# Designing a minibinder against nitroimidazole reductase NimA

The target was the nitroimidazole reductase NimA from Bacillota, a member of the pyridoxamine 5'-phosphate oxidase superfamily.

Target sequence: MRKKNREVTNPADIFSIMQACDRAVLAFNAEPAPYLLPVNMGSTFTEDGFTLYFHGATEGCKYAYLRDGATVSFEMDCHHELIADQARGYCTMDYDAVIGNGRVYEILPPAEKAAALQIIVDSHHVDEAFVYNPAAIPRTRVFKVEVNHITGKSKHSSATS

The site on NimA combined a helical surface running from A12 to A20, strand residues including E81, D96 and S154, and loops carrying V8, H79 and H156. The binder was a helical miniprotein of 91 residues.

Starting sequence: GKIEELKEAVKIITAKFIAAIKKNKDNKLIQRLLLYKLLDRVVRIIRKFGASKEEAIELFEVMLEILEENGVDEELVKKLKRRVKRWLRKN

This is the structural model for those sequences.
Amino acid sequence: MRKKNREVTNPADIFSIMQACDRAVLAFNAEPAPYLLPVNMGSTFTEDGFTLYFHGATEGCKYAYLRDGATVSFEMDCHHELIADQARGYCTMDYDAVIGNGRVYEILPPAEKAAALQIIVDSHHVDEAFVYNPAAIPRTRVFKVEVNHITGKSKHSSATS
Amino acid sequence: GKIEELKEAVKIITAKFIAAIKKNKDNKLIQRLLLYKLLDRVVRIIRKFGASKEEAIELFEVMLEILEENGVDEELVKKLKRRVKRWLRKN
Repeated sequence: MRKKNREVTNPADIFSIMQACDRAVLAFNAEPAPYLLPVNMGSTFTEDGFTLYFHGATEGCKYAYLRDGATVSFEMDCHHELIADQARGYCTMDYDAVIGNGRVYEILPPAEKAAALQIIVDSHHVDEAFVYNPAAIPRTRVFKVEVNHITGKSKHSSATS
Repeated sequence: GKIEELKEAVKIITAKFIAAIKKNKDNKLIQRLLLYKLLDRVVRIIRKFGASKEEAIELFEVMLEILEENGVDEELVKKLKRRVKRWLRKN
């Protein structure tokens, strides 16, 4: 039997996978190999497309790569499960993933930083009311990725046992 | 008692997710993502309230029974059962 197409192209479905993933890895052009930056991100999907949001402290080597408009690729995945069929000697891995690219920009106005930080918190399913300490906002740098291309991938084998 | 309150919480959140699943009857991807999110919510209840392993098993059984009684896709429920078994082995 032919395997089903694993590509996910419907934007609402892609966004649902994004909401199930709790972190992403960003990739920036660099020497001798791309620089990889894991982030705890939030995401939105609107009429204007997809946006990722992330933050970090004010210092670190990663900021050399976070120039406004820099090209970035990203990947996120979740729901990994080994599917083993001992009788057939078959073993595969189920997963959900999203891959894409875009451009990164720093968010500088304090009100916009606070809004982006709230998006990140909400994406991680904090059930209690959370109030950012206003003194912490100047001590964090906040970024968005404006997504240019995005696709999803889901592999889920039929249940055999 | 405490376990009965936790079972009631699990019943309430499971019913909420079943309603969401029914709104997505033609979309198996979304149904599966909803079921996995439901499991994460039940695990969060278990951890927040310090439920014992026996209590966790009871809570998972409540969740699974309600899903089956409400006609949630059998293949998806089997996938969810495998994840529950895996969680119990690791915890």

None of the binders described here was made or assayed, and all structures and binding effects are predictions. Each variant was built on the running best and compared with it. Changed positions always refer to the binder.

## Helix 2

The first variant changed F to Y at position 49, where the phenylalanine had no lasting contact with the target. The predicted verdict was neutral, and the change was not kept. The tyrosine also stayed clear of NimA, which probably left its added hydroxyl nothing to contribute.

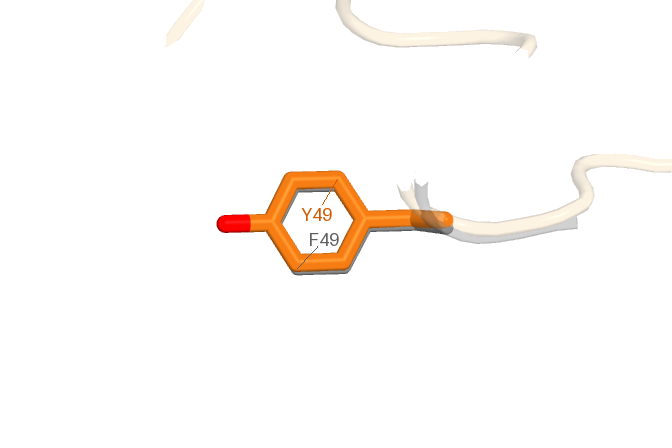
F to Y at position 49, with the old side chain gray and the new one orange; target residues, blue in close-ups, are too distant to appear here. In every panel, a dashed line is a polar contact in that particular model; the text goes by what most predictions agree on, which may be fewer bonds.

The next variant combined I to K at position 30 with Y to Q at position 36. The isoleucine had grazed the target's D13 and S16, and the tyrosine had rested against its H79. For this variant, predicted binding strength fell sharply, and the binder could not be placed reliably. Replacing two largely nonpolar side chains with flexible polar ones may have removed useful packing, although their effects could not be separated.

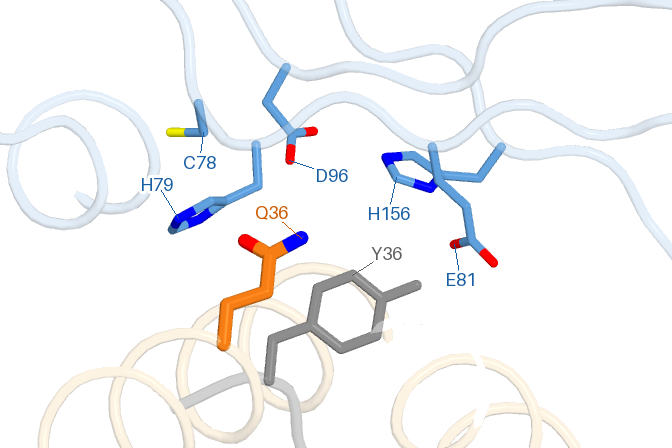
Y to Q at position 36, with target residues including H79, E81, D96 and H156.

L to F at position 29 was then paired with L to V at position 33. The first leucine had lain against the target's V8 and D13, the second against its S16 and I17. With these changes, the binder was predicted to grip NimA far better, and the variant became the running best. The phenylalanine retained both earlier partners and also reached the target's I17 and S154, while the valine touched only S16.

The binder shifted as well, bringing its I30 against the target's A12 and S16 and its Y36 against the target's H156. Binder residues E75 and K79 lost their hydrogen bonds to the target backbone, and R82 lost its salt bridge to the target's E81. A larger ring beside a smaller neighbour one helical turn away plausibly fitted the surface better, but neither change could be credited alone.

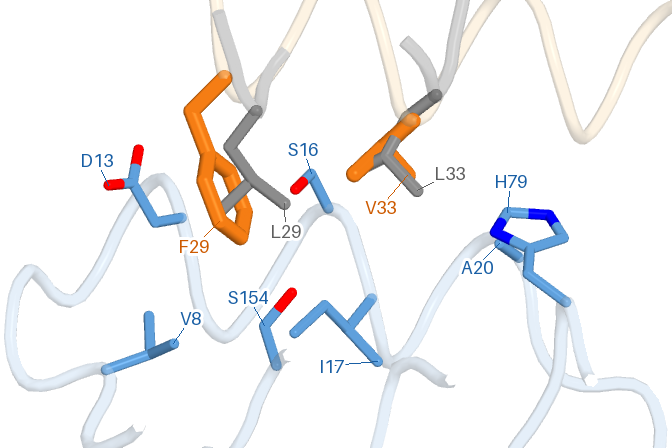
L to F at position 29 and L to V at position 33, with target residues including V8, D13, S16, I17 and S154.

## Helix 2 and the loop before it

F to W at position 29 was combined with D to E at position 40. The phenylalanine had sat among the target's V8, D13, I17 and S154, whereas the aspartate only brushed its H79. The sequence containing both changes was predicted to bind much more loosely, and it gave no dependable model of the complex. Tryptophan may have been too bulky for the space, though this pair alone could not establish that.

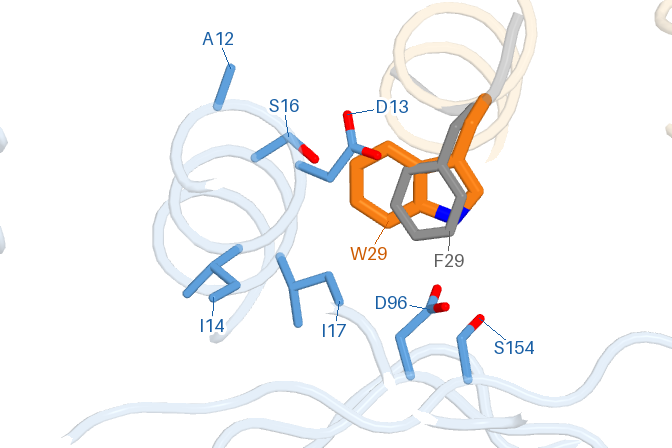
F to W at position 29, laid onto the earlier design's pose, with target residues including D13, I17 and S154.

R to N at position 32 replaced an arginine that formed a salt bridge with the target's D96 and both hydrogen-bonded to and leaned on its H156. The computed verdict was a large loss, with no trustworthy bound arrangement. Asparagine is short and uncharged, so it probably could not replace either the reach or the ion pairing of arginine.

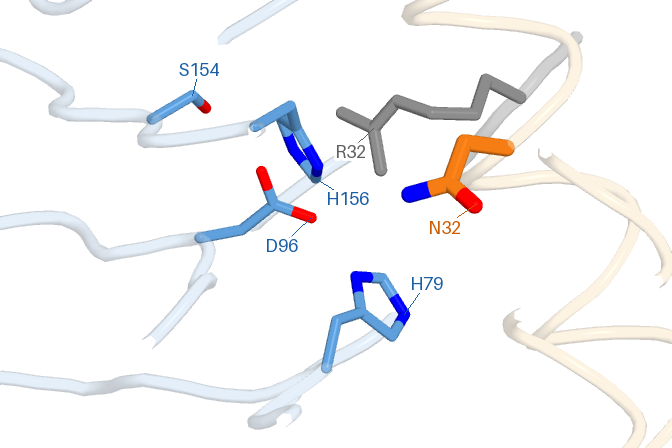
R to N at position 32, with target residues H79, D96, S154 and H156.

F to E at position 29 exchanged the ring lying among the target's V8, D13, I17 and S154 for a carboxylate. For this variant, predicted binding strength dropped steeply, and the binder's placement became uncertain. A negative charge was likely a poor match for two hydrophobic side chains and an aspartate.

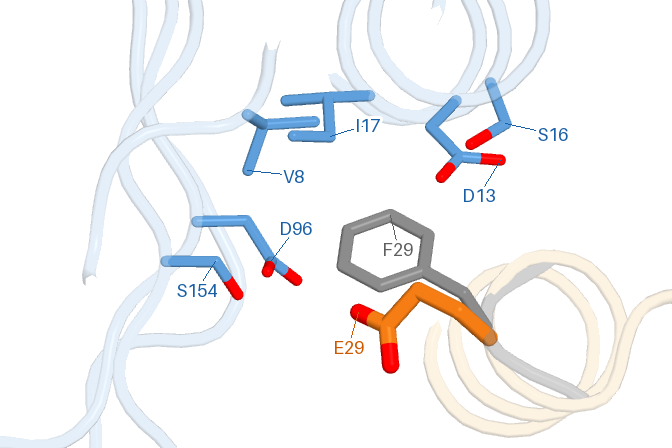
F to E at position 29, laid onto the earlier design's pose, with target residues including V8, D13, I17 and S154.

In the loop before helix 2, N to F at position 27 replaced an asparagine that hydrogen-bonded to the target's D13. With this change, the binder was predicted to hold the target far less well. The phenylalanine found no stable partner, suggesting that a useful hydrogen bond had been given up with no packing in return.

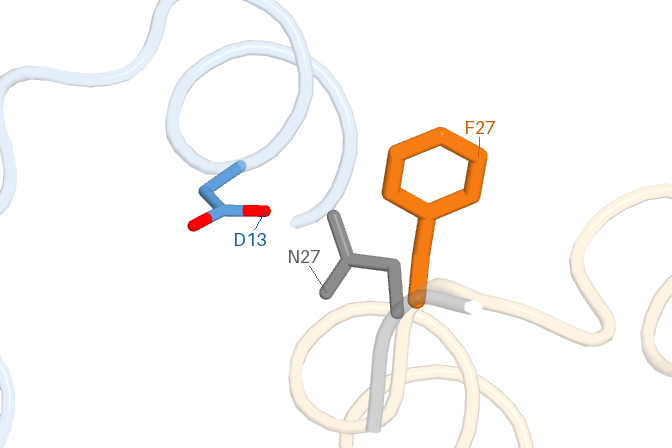
N to F at position 27, with target residue D13.

R to E at position 32 came together with K to A at position 37. The arginine had engaged the target's D96 and H156. The lysine had hydrogen-bonded to the backbone of the target's Q19, lain against its A20 and made a backbone hydrogen bond with its H79. The sequence containing this pair was predicted to bind far more loosely, and no convincing complex emerged. Repulsion between the new glutamate and the target's D96 was one plausible cause, and loss of the lysine's side-chain contacts another.

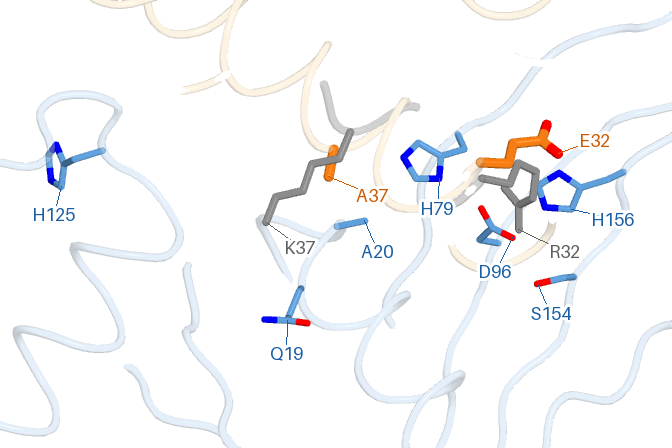
R to E at position 32 and K to A at position 37, with target residues including Q19, A20, H79, D96 and H156.

N to P at position 27 again replaced the hydrogen-bonding partner of the target's D13. The predicted verdict was a heavy loss, and the binding mode was unresolved. Proline may have distorted the loop, but the simpler inference was that, like phenylalanine, it lacked a side chain able to donate the hydrogen bond.

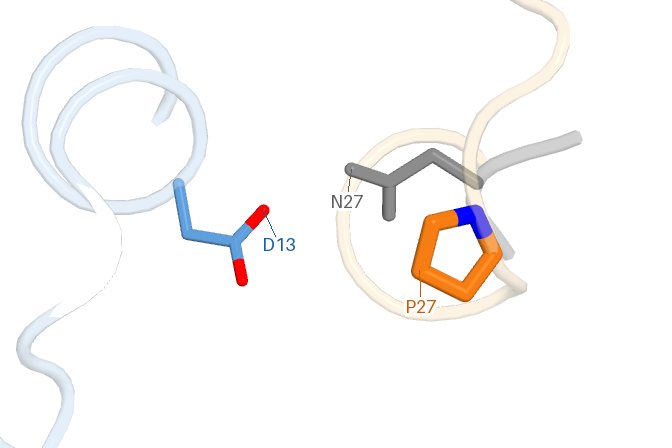
N to P at position 27, with target residue D13.

R to I at position 32 put a branched hydrocarbon where arginine had met the target's D96 and H156. For this variant, computed binding strength shrank greatly, and the binder had no well-defined position. Nonpolar bulk apparently served no better than asparagine's polarity, pointing to a need for a long, positively charged side chain.

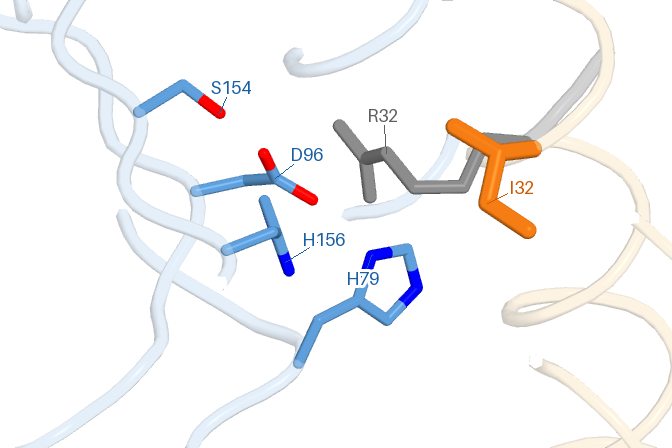
R to I at position 32, laid onto the earlier design's pose, with target residues H79, D96, S154 and H156.

## Helices 1, 2 and 4

F to I at position 29 was joined by R to H at position 86, in helix 4. The phenylalanine had contacted the target's V8, D13, I17 and S154, and the arginine had lain along its E81 in a salt bridge. With both changes, the binder's modelled grip was much worse, and its orientation could not be assigned with confidence. Loss of the aromatic surface, loss of the ion pair, or both could have been responsible, since histidine is mostly uncharged at neutral pH.

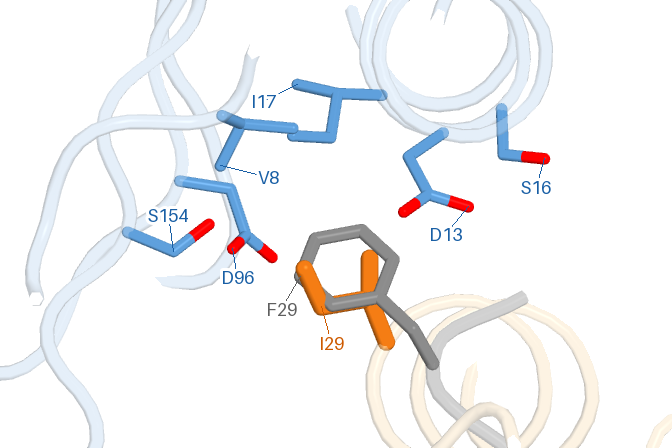
F to I at position 29, with target residues including V8, D13, I17 and S154.

K to L at position 2 altered a helix 1 residue with no persistent partner on NimA. The sequence containing it was predicted to bind about as tightly as the running best, which was retained. The leucine did not engage the target either, which probably explained why losing a charge mattered so little here.

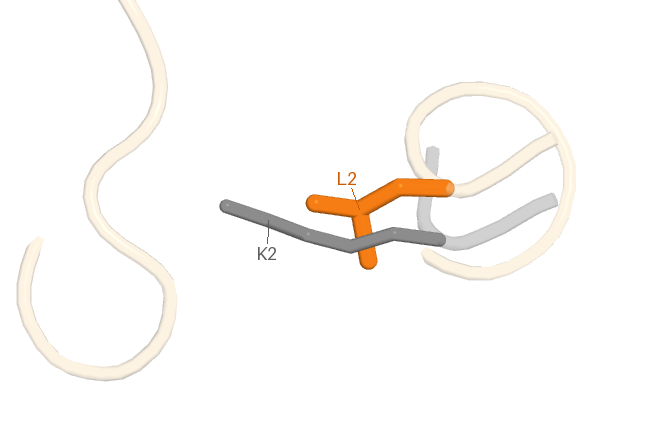
K to L at position 2, with no target residue near enough to be drawn.

R to T at position 32 was combined with R to Y at position 83. The first arginine had engaged the target's D96 and H156. The second had hydrogen-bonded to the target backbone at H79 and H80 and rested on E81, forming a salt bridge. The computed verdict was a large loss, without a credible bound structure. Each change removed a positive charge facing an acidic residue. The result agreed with the other replacements at position 32, so it revealed little about position 83 alone.

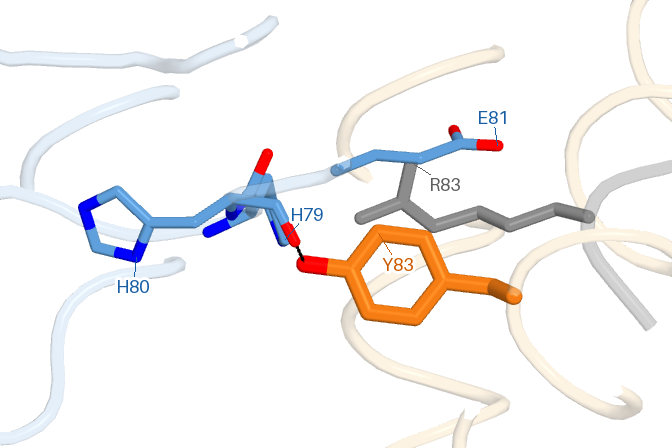
R to Y at position 83, with target residues H79, H80 and E81.

I to L at position 30 swapped one isomer for another where the binder met the target's A12 and S16. For this variant, predicted binding strength declined sharply. The leucine kept the contact with S16 but lost A12, suggesting that the fit against the target helix depended on where the side chain branched.

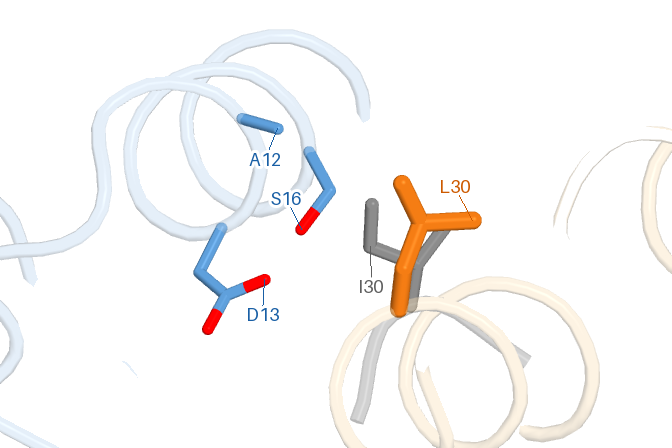
I to L at position 30, with target residues A12, D13 and S16.

## Helix 4 and the edges of the site

R to E at position 82 reversed the charge of a residue that, in the running best, only skimmed the target's T160. With this change, the binder was predicted to grip NimA better, and the variant became the running best. The glutamate made just a glancing contact with the target's A159, so the contacts did not explain the gain. One possibility was reduced repulsion within the binder's strongly basic helix 4.

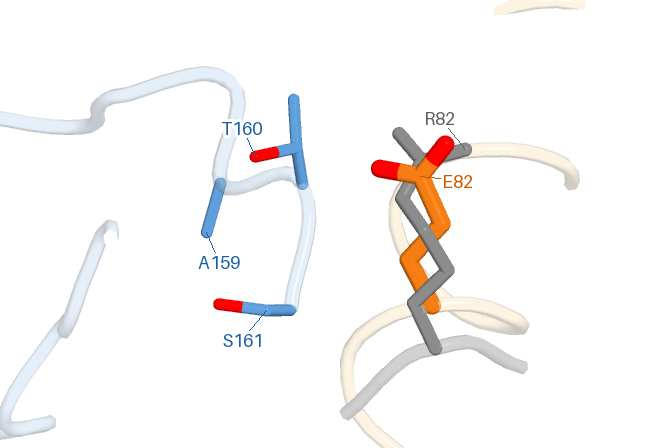
R to E at position 82, with target residues A159, T160 and S161.

F to Y at position 17 was paired with K to R at position 90. The phenylalanine, in helix 1, had no regular contact with NimA, while the lysine hydrogen-bonded to the backbone of the target's L82. The sequence containing both was predicted to bind with essentially unchanged tightness and was not carried forward. The arginine preserved the hydrogen bond and added a salt bridge to the target's E81, perhaps a redundant one, because the binder's R83 and R86 already paired with that glutamate.

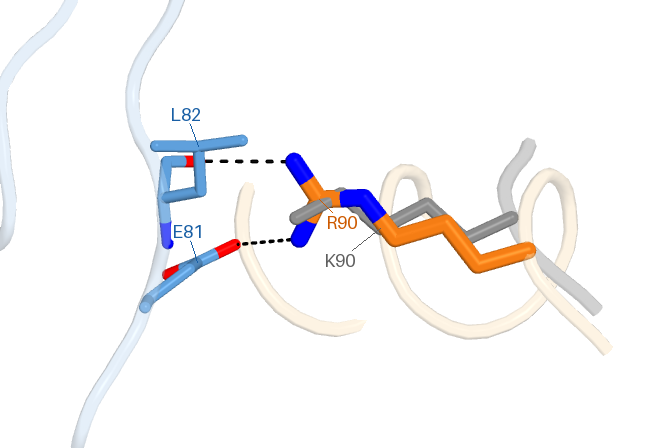
K to R at position 90, with target residues E81 and L82.

Another variant combined E to D at position 65, a helix 3 residue outside the interface, with K to R at position 90, where lysine met the target's L82 backbone. The predicted verdict was neutral, and the running best stood. The aspartate remained away from the target, and the arginine again added the salt bridge without evident benefit.

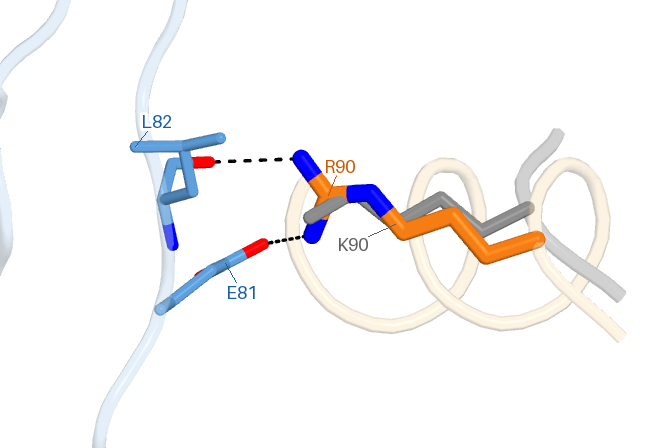
K to R at position 90, shown beside target residues E81 and L82.

D to E at position 40 was also tried with K to R at position 90. The aspartate had lightly touched the target's H79, and the lysine had bonded to its L82 backbone. For this variant, predicted binding strength stayed about level, and neither change was kept. The glutamate still only brushed H79, and the arginine repeated its contacts with the target's E81 and L82. This tolerance of glutamate at position 40 suggested that tryptophan at position 29 had caused the earlier loss when those two were combined.

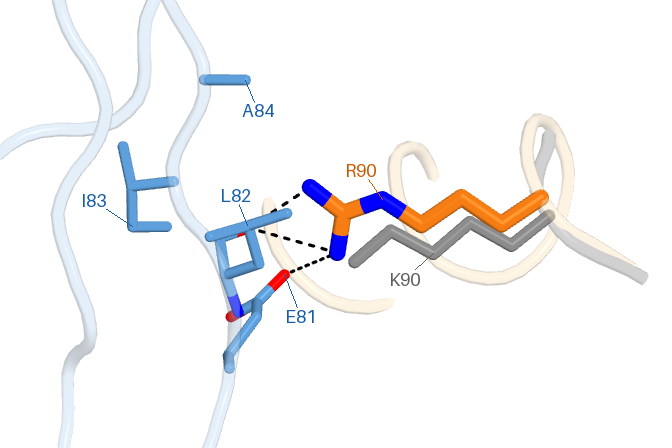
K to R at position 90, with target residues E81, L82, I83 and A84.

## The interface as a whole

The best design overall carried L to F at position 29, L to V at position 33 and R to E at position 82. It was predicted to bind far better than the starting design, and its interface was modelled with confidence.

Final sequence: GKIEELKEAVKIITAKFIAAIKKNKDNKFIQRVLLYKLLDRVVRIIRKFGASKEEAIELFEVMLEILEENGVDEELVKKLKERVKRWLRKN

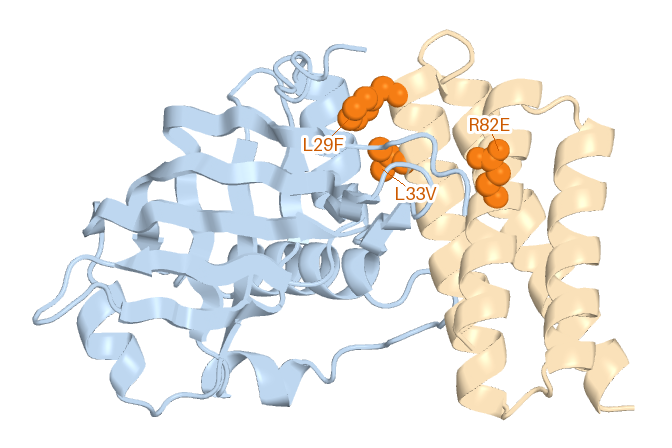
The final complex, with the target pale blue, the binder pale orange and the side chains that differ from the start shown as orange spheres.

Against the target helix, the predictions favored a closely fitted hydrophobic patch on the binder. Phenylalanine at position 29 met the target's V8, D13, I17 and S154, isoleucine at 30 met its A12 and S16, and valine at 33 met its S16 and, in the final model, I17. Beside this patch, they favored a hydrogen-bonding asparagine at 27 for the target's D13 and a long, cationic arginine at 32 for its D96, S154 and H156.

Other binder residues contributed contacts but were never changed alone. Y36 lay against the target's H79 and H156, K37 reached its Q19 and A20, and R44 paired with its D22. On helix 4, R83 and R86 supplied positive charge to the target's E81, and either lysine or arginine at 90 could bond to the target's L82 backbone. Glutamate was preferred to arginine at the peripheral position 82.

The predictions argued against an acid, and probably a larger ring, at position 29, against leucine at 30, against removing the hydrogen-bond donor at 27, and against shorter, uncharged side chains at 32. Changes away from the interface and a further salt bridge to the target's E81 offered no predicted advantage.